Client: The target is a bacterial stress-response A/B barrel domain-containing protein: MFIHNVFFWLKEKDNEEAKQALLAGLKTLEGIESIQTVYIGTAAATRRPVIDATYDFAEILIFEDEAAHDIYQVHELHKKFVETCSHLWEKVLIYDVEA

The starting antibody Fv, numbered sequentially along each chain, is: VH: QVQLVQSGAEVKKPGSSVKVSCKASGGSFGDPAISWVRQAPGQGLEWMGWIYPIMGLENYAQKFQGRVIITADESSNTAYMELNSLKSEDTAVYYCAKEVYELIVDSYGTYVDSNVIWGQGTMVTVSS VL: DIVLTQTPLSLPVSLGDQASISCRSSQSFLLNNGNNEVHWYLQKPGQSPKLLIYKTSNRASGVPDRFSGSGSGTDFTLKISRVEAEDLGVYFCSQEYRGQTTTFGAGTKLELK

Backbone model:
């Protein structure tokens, strides 16, 4: 199982139009059939020194294996998402996990 | 809150086309997908397709592929559905619907939530 | 193609009754966070559909708590604990296939005996 965890920091975190645009883009990625499971969310309310709650949105994608993840990475929907939405964020951080 | 207002009823002849408009007001049009759904008299709901104007993406139900064109004009906050080569079985109420992602704030933080807002419907009658 | 089968197609009730409506999907989708789950709409006579339940069990804003949704896999249920006059109409379930296509059930008419 390959878990692709993506965390987004928006340039304008109080801009509702930007939030809606990013969420729209993230939803279109669901069309990529190699994805088994998707979660989209925001930082939970938990606060401890080891918790990074500074991101605006998270997307967690679960794949059967790395090969399925590689199909996602080159998929036309993924390319369109990056092309259309990358101007919305100032930072993206990714943690890939093999389980 | 976003509201969707559709163009008025139309009577069309077989073989012609219809273009129904759907204008968003009371909020941001920059929100995500706009879907079109129709309902023939006494029948259920039938999804026709959607457009994500910001993403430049559209998709259509197989049944309507080649006959339906869904477009959007972001400057006027208006989406359009054009159905070509009309037949009598295309007589229906045509709805636009818009998914909206709402952020809910409580004592634990902000949540992402969703809702769907529907237009009032546009009756299209196809008769000879 | 996804097929949603609603049962019953007609549900006669008395006011105050408990009502239960089933929606069964021809395929199971396990995209969590509302991406692989069933939504419920109510269409009252002469009105547009209105979202009641999204992502199987979440009530839309302004929906009374007498409405509840449940289910998993291919089997989903909408329950009304105490039917009121404003609850009468046609209930539709819907499911999206990976955000690309949408399917509706045929509808369940909730009506007075």
């Amino acid at each position: 199982m390959f878990i692709h965890n993506v965390f987004f920091w928006l340039k304008e975190k109080d801009n509702e139009e930007a939030k809606q645009a990013l969420l729209a883009g993230l939803k279109t990625l669901e069309g990529i059939e190699s994805i088994q499971t998707v979660y989209i969310g925001t930082a939970a309310a938990t606060r401890r020194p080891v918790i990074d709650a500074t991101y605006d949105f998270a997307e967690i994608l679960i794949f059967e294996d790395e090969a399925a993840h590689d199909i996602y990475q080159v998929h036309e929907l993924h390319k369109k998402f990056v092309e259309t939405c990358s101007h919305l964020w100032e930072k993206v951080l990714i943690y890939d996990v093999e389980a | 809150q976003v509201q969707l207002v559709q163009s008025g009823a139309e009577v069309k002849k077989p073989g012609s086309s219809v273009k129904v408009s759907c204008k968003a007001s009371g909020g941001s049009f920059g929100d995500p997908a706009i879907s079109w759904v129709r309902q023939a008299p006494g029948q259920g709901l039938e999804w026709m397709g959607w457009i994500y104007p910001i993403m430049g993406l559209e998709n259509y139900a197989q049944k309507f592929q080649g006959r339906v064109i869904i477009t959007a004009d972001e400057s006027s906050n208006t989406a359009y559905m054009e159905l070509n080569s009309l037949k009598s079985e295309d007589t229906a109420v045509y709805y636009c619907a818009k998914e909206v992602y709402e952020l809910i704030v409580d004592s634990y933080g902000t949540y992402v939530d969703s809702n769907v807002i529907w237009g009032q419907g546009t009756m299209v009658t196809v008769s000879s | 193609d996804i097929v949603l089968t609603q049962t019953p197609l007609s549900l006669p009730v008395s006011l105050g009754d408990q009502a239960s409506i089933s929606c069964r999907s021809s395929q199971s989708f396990l995209l969590n966070n509302g991406n692989n789950e069933v939504h419920w709409y109510l269409q009252k006579p002469g009105q547009s559909p209105k979202l009641l339940i999204y992502k199987t069990s979440n009530r839309a804003s302004g929906v009374p708590d007498r409405f509840s949704g449940s289910g998993s896999g291919t089997d989903f249920t909408l329950k009304i604990s105490r039917v009121e006059a404003e609850d009468l109409g046609v209930y539709f379930c819907s499911q999206e296939y990976r955000g690309q296509t949408t399917t509706f059930g045929a509808g369940t008419k909730l009506e007075l005996k």

Consultant: All structures and binding outcomes here are computed, not measured.

Client: What happens with heavy-chain Y52V and light-chain R98P?

Consultant: The pair is predicted to destabilize the complex greatly, leaving no reliable pose. Originally, heavy-chain Y52 rests against target A24 and T28, while light-chain R98, in CDR-L3, hydrogen-bonds to the backbone of target E30, G31, I32, E33 and I35. Proline lacks both arginine's side-chain donors and a backbone NH, a plausible cause, though the substitutions aren't separated.

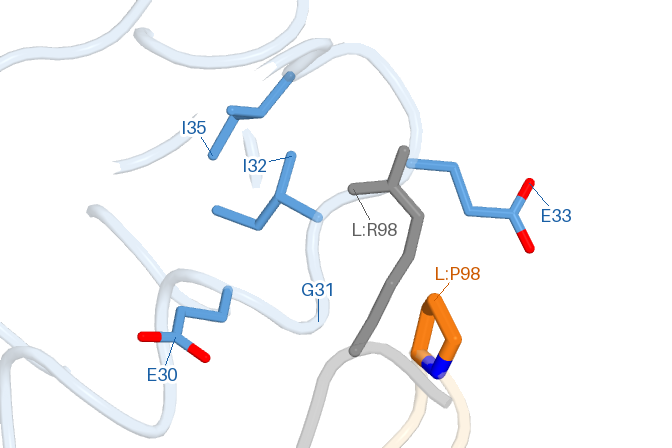
Light-chain R98P beside target E30 to E33 and I35, with the old side chain gray, the new orange and the target blue. Throughout, dashed lines are the polar contacts of just the one model drawn; the text counts only contacts that most of the models share.

Client: And light-chain L31N/Q100R?

Consultant: This candidate is predicted to bind much worse. Light-chain L31 in CDR-L1 lies against target E30, T37 and V38, whereas asparagine holds no lasting contact. Light-chain R100 gains a salt bridge to target E33, apparently too little to offset the lost nonpolar packing.

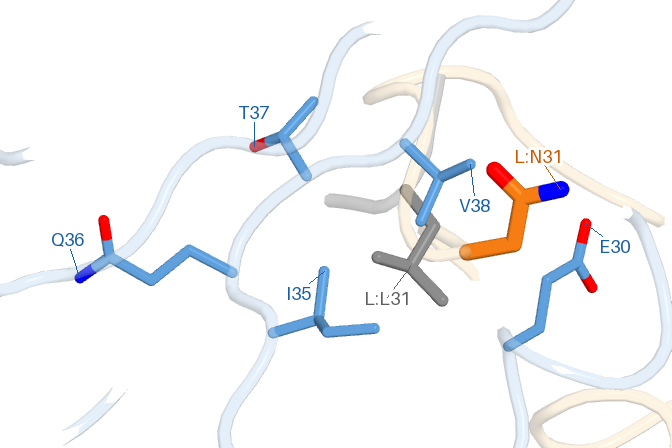
Light-chain L31N near target E30 and I35 to V38.

Client: How about heavy-chain Y111F with light-chain L30F/R98K?

Consultant: It is less likely to bind, by the model. Heavy-chain 111 and light-chain 30 lose only marginal contacts. Light-chain K98 keeps the backbone bond to target G31 but loses arginine's other hydrogen bonds. Positive charge alone seems unable to replace the branched guanidinium group.

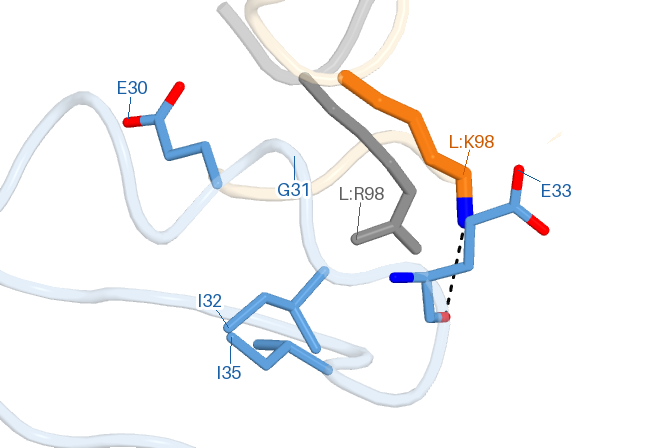
Light-chain R98K with target E30 to E33 and I35.

Client: What about light-chain L31Y/R98D?

Consultant: Predicted binding is far worse, and the model cannot place the antibody with confidence. Tyrosine may be too bulky for leucine's spot on the target strand, and aspartate brings negative charge toward target E30 and E33.

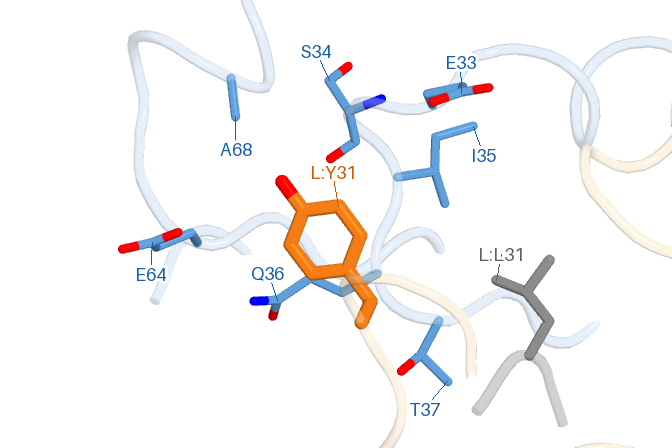
Light-chain L31Y, laid onto the earlier design's pose, near target E33 to T37.

Client: What does heavy-chain Y52K/L57V/L103N do?

Consultant: It is predicted to destabilize the complex. Heavy-chain K52 hydrogen-bonds to target T28, but V57 only grazes target L77, which leucine covered along with T28. In CDR-H3, N103 gives up leucine's contacts with target K19 and F57. The lost hydrophobic surface probably outweighs the new bond.

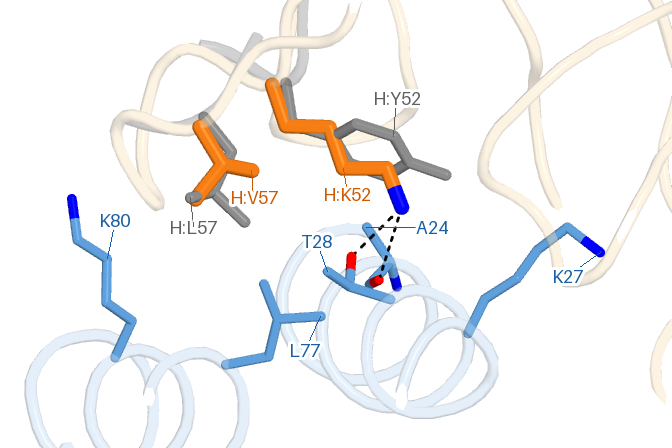
Heavy-chain Y52K/L57V with target A24, K27, T28, L77 and K80.

Client: And heavy-chain Y101F with light-chain L31F/R98Q?

Consultant: The model finds this much less likely to bind and gives no trustworthy pose. Heavy-chain Y101 normally touches target L23 and bonds to Q20 through a backbone hydrogen bond, which phenylalanine could in principle keep. Losing light-chain R98's charge and reach is a likelier culprit, perhaps alongside the bulkier F31.

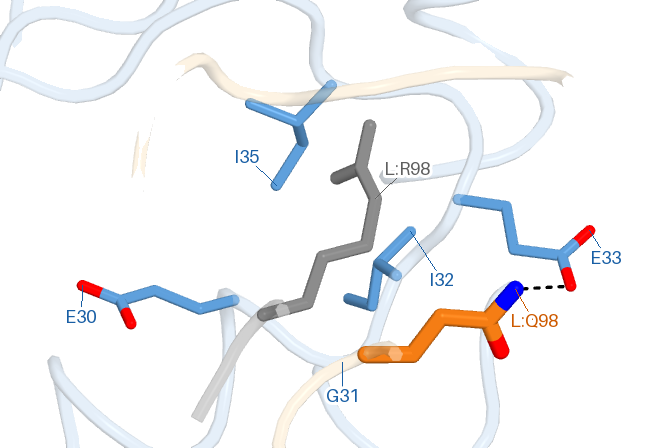
Light-chain R98Q beside target E30 to E33 and I35.

Client: How does heavy-chain L57Q/Y101F with light-chain Y97F fare?

Consultant: It is predicted to bind far worse, with its placement uncertain. Glutamine puts a polar group where heavy-chain L57 meets target L77, and both tyrosines lose their hydroxyls, removing light-chain Y97's means of bonding to target E33. Their separate costs are unclear.

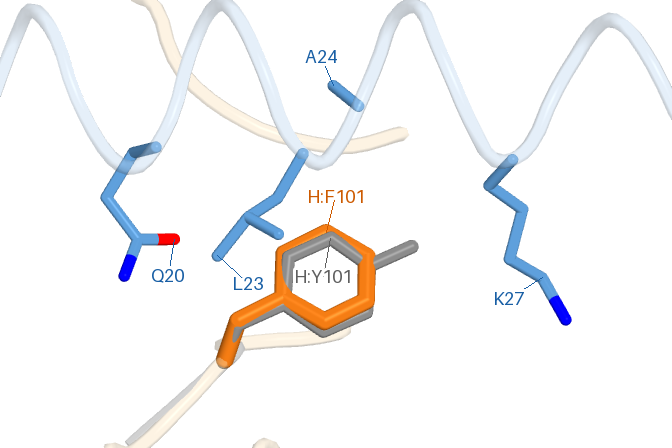
Heavy-chain Y101F with target Q20, L23, A24 and K27.

Client: What about heavy-chain Y52R/I54L with light-chain Y97F?

Consultant: Predicted binding is about unchanged, so the starting antibody remains the best design so far. Heavy-chain R52 keeps contact with target T28, and L54 settles against target A21. Light-chain F97 lets go of target E33, suggesting that this hydrogen bond is dispensable or compensated here.

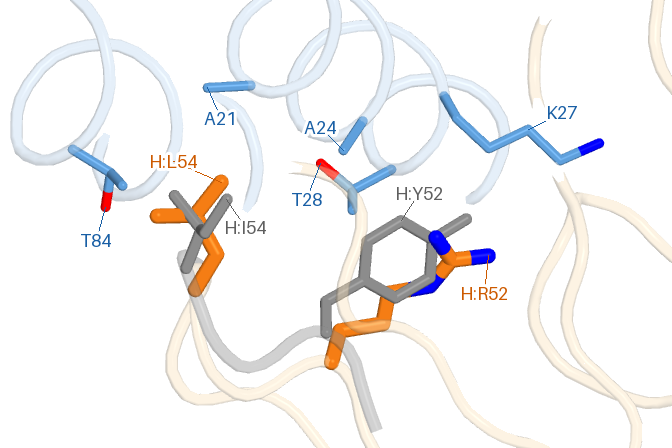
Heavy-chain Y52R/I54L with target A21, A24, K27, T28 and T84.

Client: And heavy-chain S28L/G56R/V112I?

Consultant: This is predicted to stabilize the complex and becomes the best design so far, with all three substitutions carried forward. Heavy-chain V112 only brushed target L23 and G41; the larger isoleucine nestles against I40, G41, T42 and F57. Heavy-chain L28 lies against target E17 and Q20, while R56, like glycine, hardly reaches target K80. Fuller nonpolar packing is a likely explanation, though no substitution can be credited alone.

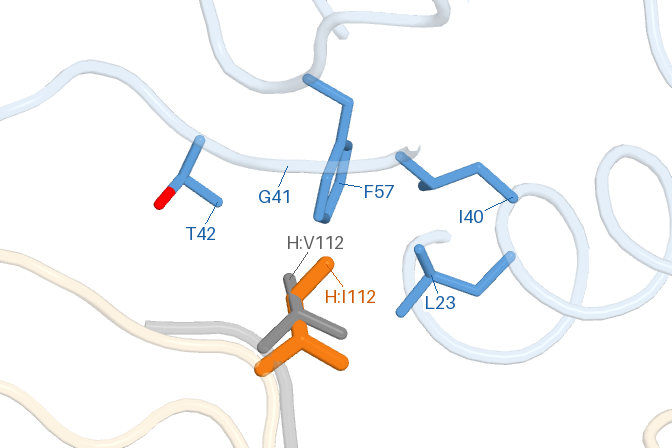
Heavy-chain V112I among target L23, I40, G41, T42 and F57.

Client: From there, what do heavy-chain Y101L and light-chain N33E do?

Consultant: They are predicted to destabilize the complex severely. Heavy-chain L101 retains the backbone bond to target Q20 but loses the ring's packing against Q20, L23 and A24. Light-chain E33 loses asparagine's hydrogen bond to target Y39 and scarcely meets it. Either loss could matter.

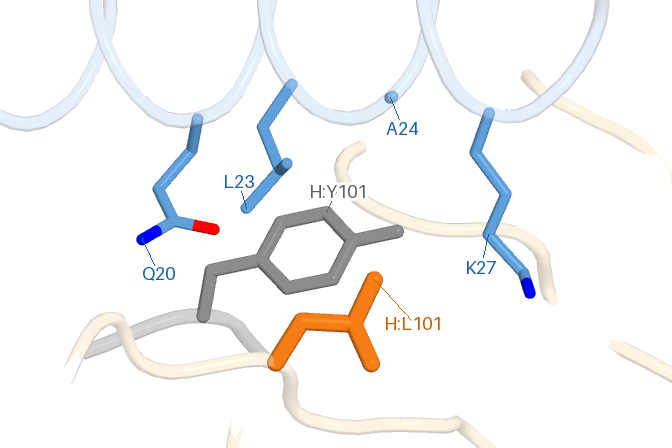
Heavy-chain Y101L beside target Q20, L23, A24 and K27.

Client: And heavy-chain I112K with light-chain R98L?

Consultant: By the model, this candidate is far less likely to bind, and no dependable pose emerges. Lysine would push a charge into the largely nonpolar patch around target I40 and F57, while leucine cannot donate side-chain hydrogen bonds to the target loop.

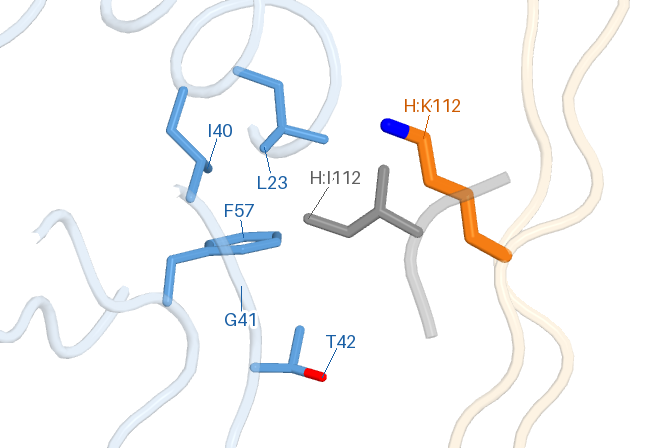
Heavy-chain I112K, laid onto the earlier design's pose, with target L23, I40 to T42 and F57.

Client: How about heavy-chain Y108F/G109Y with light-chain N33S?

Consultant: It is predicted to bind worse. The backbone bond between heavy-chain 108 and target A45 disappears, and heavy-chain Y109 finds no stable partner; replacing the flexible glycine may reshape CDR-H3. Light-chain S33 still touches target Y39, but without the hydrogen bond.

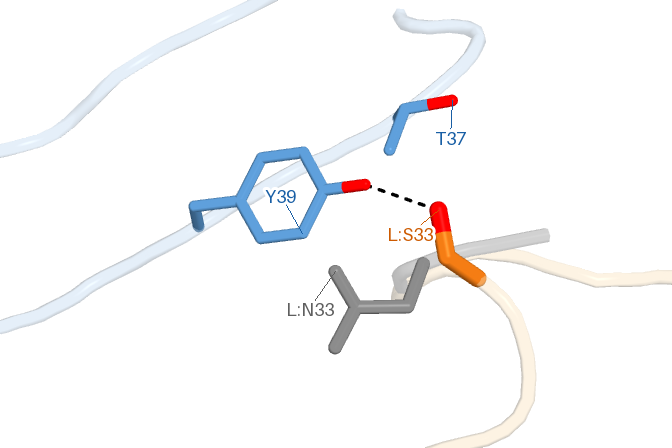
Light-chain N33S near target T37 and Y39.

Client: What happens with heavy-chain I54T/S114L?

Consultant: This candidate is more likely to bind, by the model, and both substitutions join the best design so far. Neither position holds a persistent target contact before or after. Light-chain N33 gains a backbone-to-backbone bond with target V38, so the effect may be indirect, but the contacts don't establish a cause.

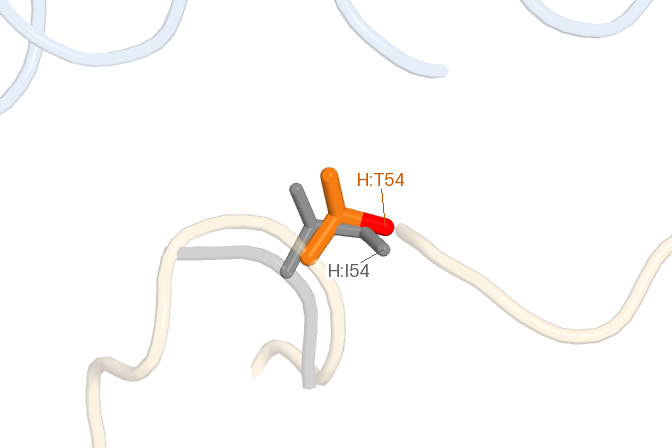
Heavy-chain I54T, with no target residue close enough to be drawn.

Client: And heavy-chain R56I/L103T with light-chain R98H?

Consultant: Predicted binding becomes much worse. Heavy-chain 56 stays peripheral, while T103 largely withdraws from target K19 and F57. Light-chain H98 keeps only the backbone bond to target G31, and light-chain L31 and N33 lose theirs to target V38. The shorter side chains probably loosen both chains' grip.

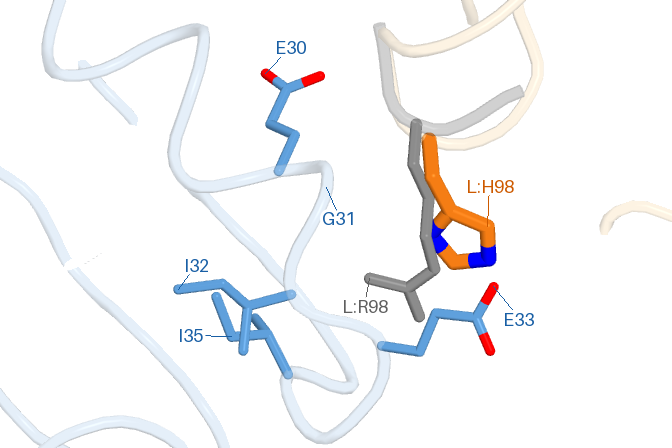
Light-chain R98H with target E30 to E33 and I35.

Client: What about heavy-chain D31V/A33I/V100I?

Consultant: It is predicted to destabilize the complex. Heavy-chain I33 picks up target A24 as V31 releases it, and I100, like valine, only skims target Q20. Heavy-chain P32 loses target Q20, and light-chain R98 loses packing against target E30 and G31, so the added bulk may shift the fit.

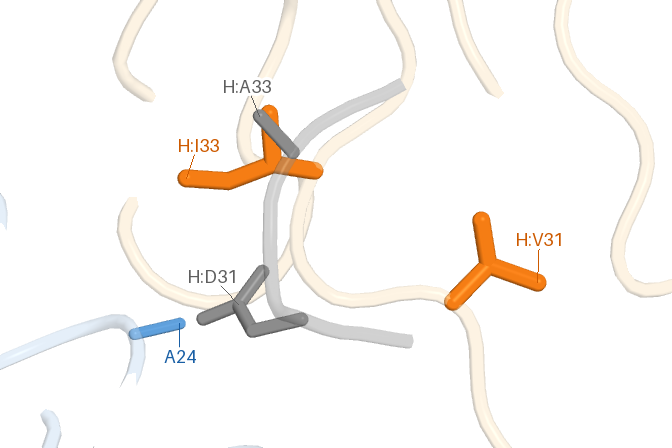
Heavy-chain D31V/A33I near target A24, with the old binder laid onto the new pose.

Client: Which design is best overall?

Consultant: The one with heavy-chain S28L/I54T/G56R/V112I/S114L and the original light chain. It is predicted to bind far better than the start, with a confidently modelled interface. Its sequence is: VH: QVQLVQSGAEVKKPGSSVKVSCKASGGLFGDPAISWVRQAPGQGLEWMGWIYPTMRLENYAQKFQGRVIITADESSNTAYMELNSLKSEDTAVYYCAKEVYELIVDSYGTYIDLNVIWGQGTMVTVSS VL: DIVLTQTPLSLPVSLGDQASISCRSSQSFLLNNGNNEVHWYLQKPGQSPKLLIYKTSNRASGVPDRFSGSGSGTDFTLKISRVEAEDLGVYFCSQEYRGQTTTFGAGTKLELK

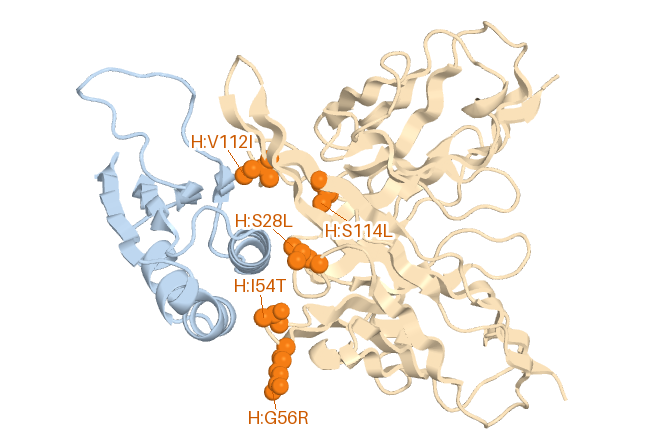
The whole final complex, target pale blue and binder pale orange, with side chains that differ from the start as orange spheres.

Client: What does this target want from a binder?

Consultant: The predictions favor arginine at light-chain 98, bonding to the target backbone between E30 and I35. Every candidate replacing it fares worse, though always with other substitutions. Nearby, they favor light-chain L31 and N33 along the target's T37 to Y39 strand, and acidic light-chain E37 and E96 paired with target K27.

On the heavy chain, they favor nonpolar packing: I112 and L103 around target F57, L57 against target T28 and L77, M55 by target G25 and K80, and L28 and aromatic Y101 along the target's first helix. Heavy-chain 52 and light-chain 97 appear more tolerant.

They disfavor shortening the hydrophobic side chains, making them polar or charged, and putting aromatics at light-chain 31. An added salt bridge or hydrogen bond does not appear to repay lost packing.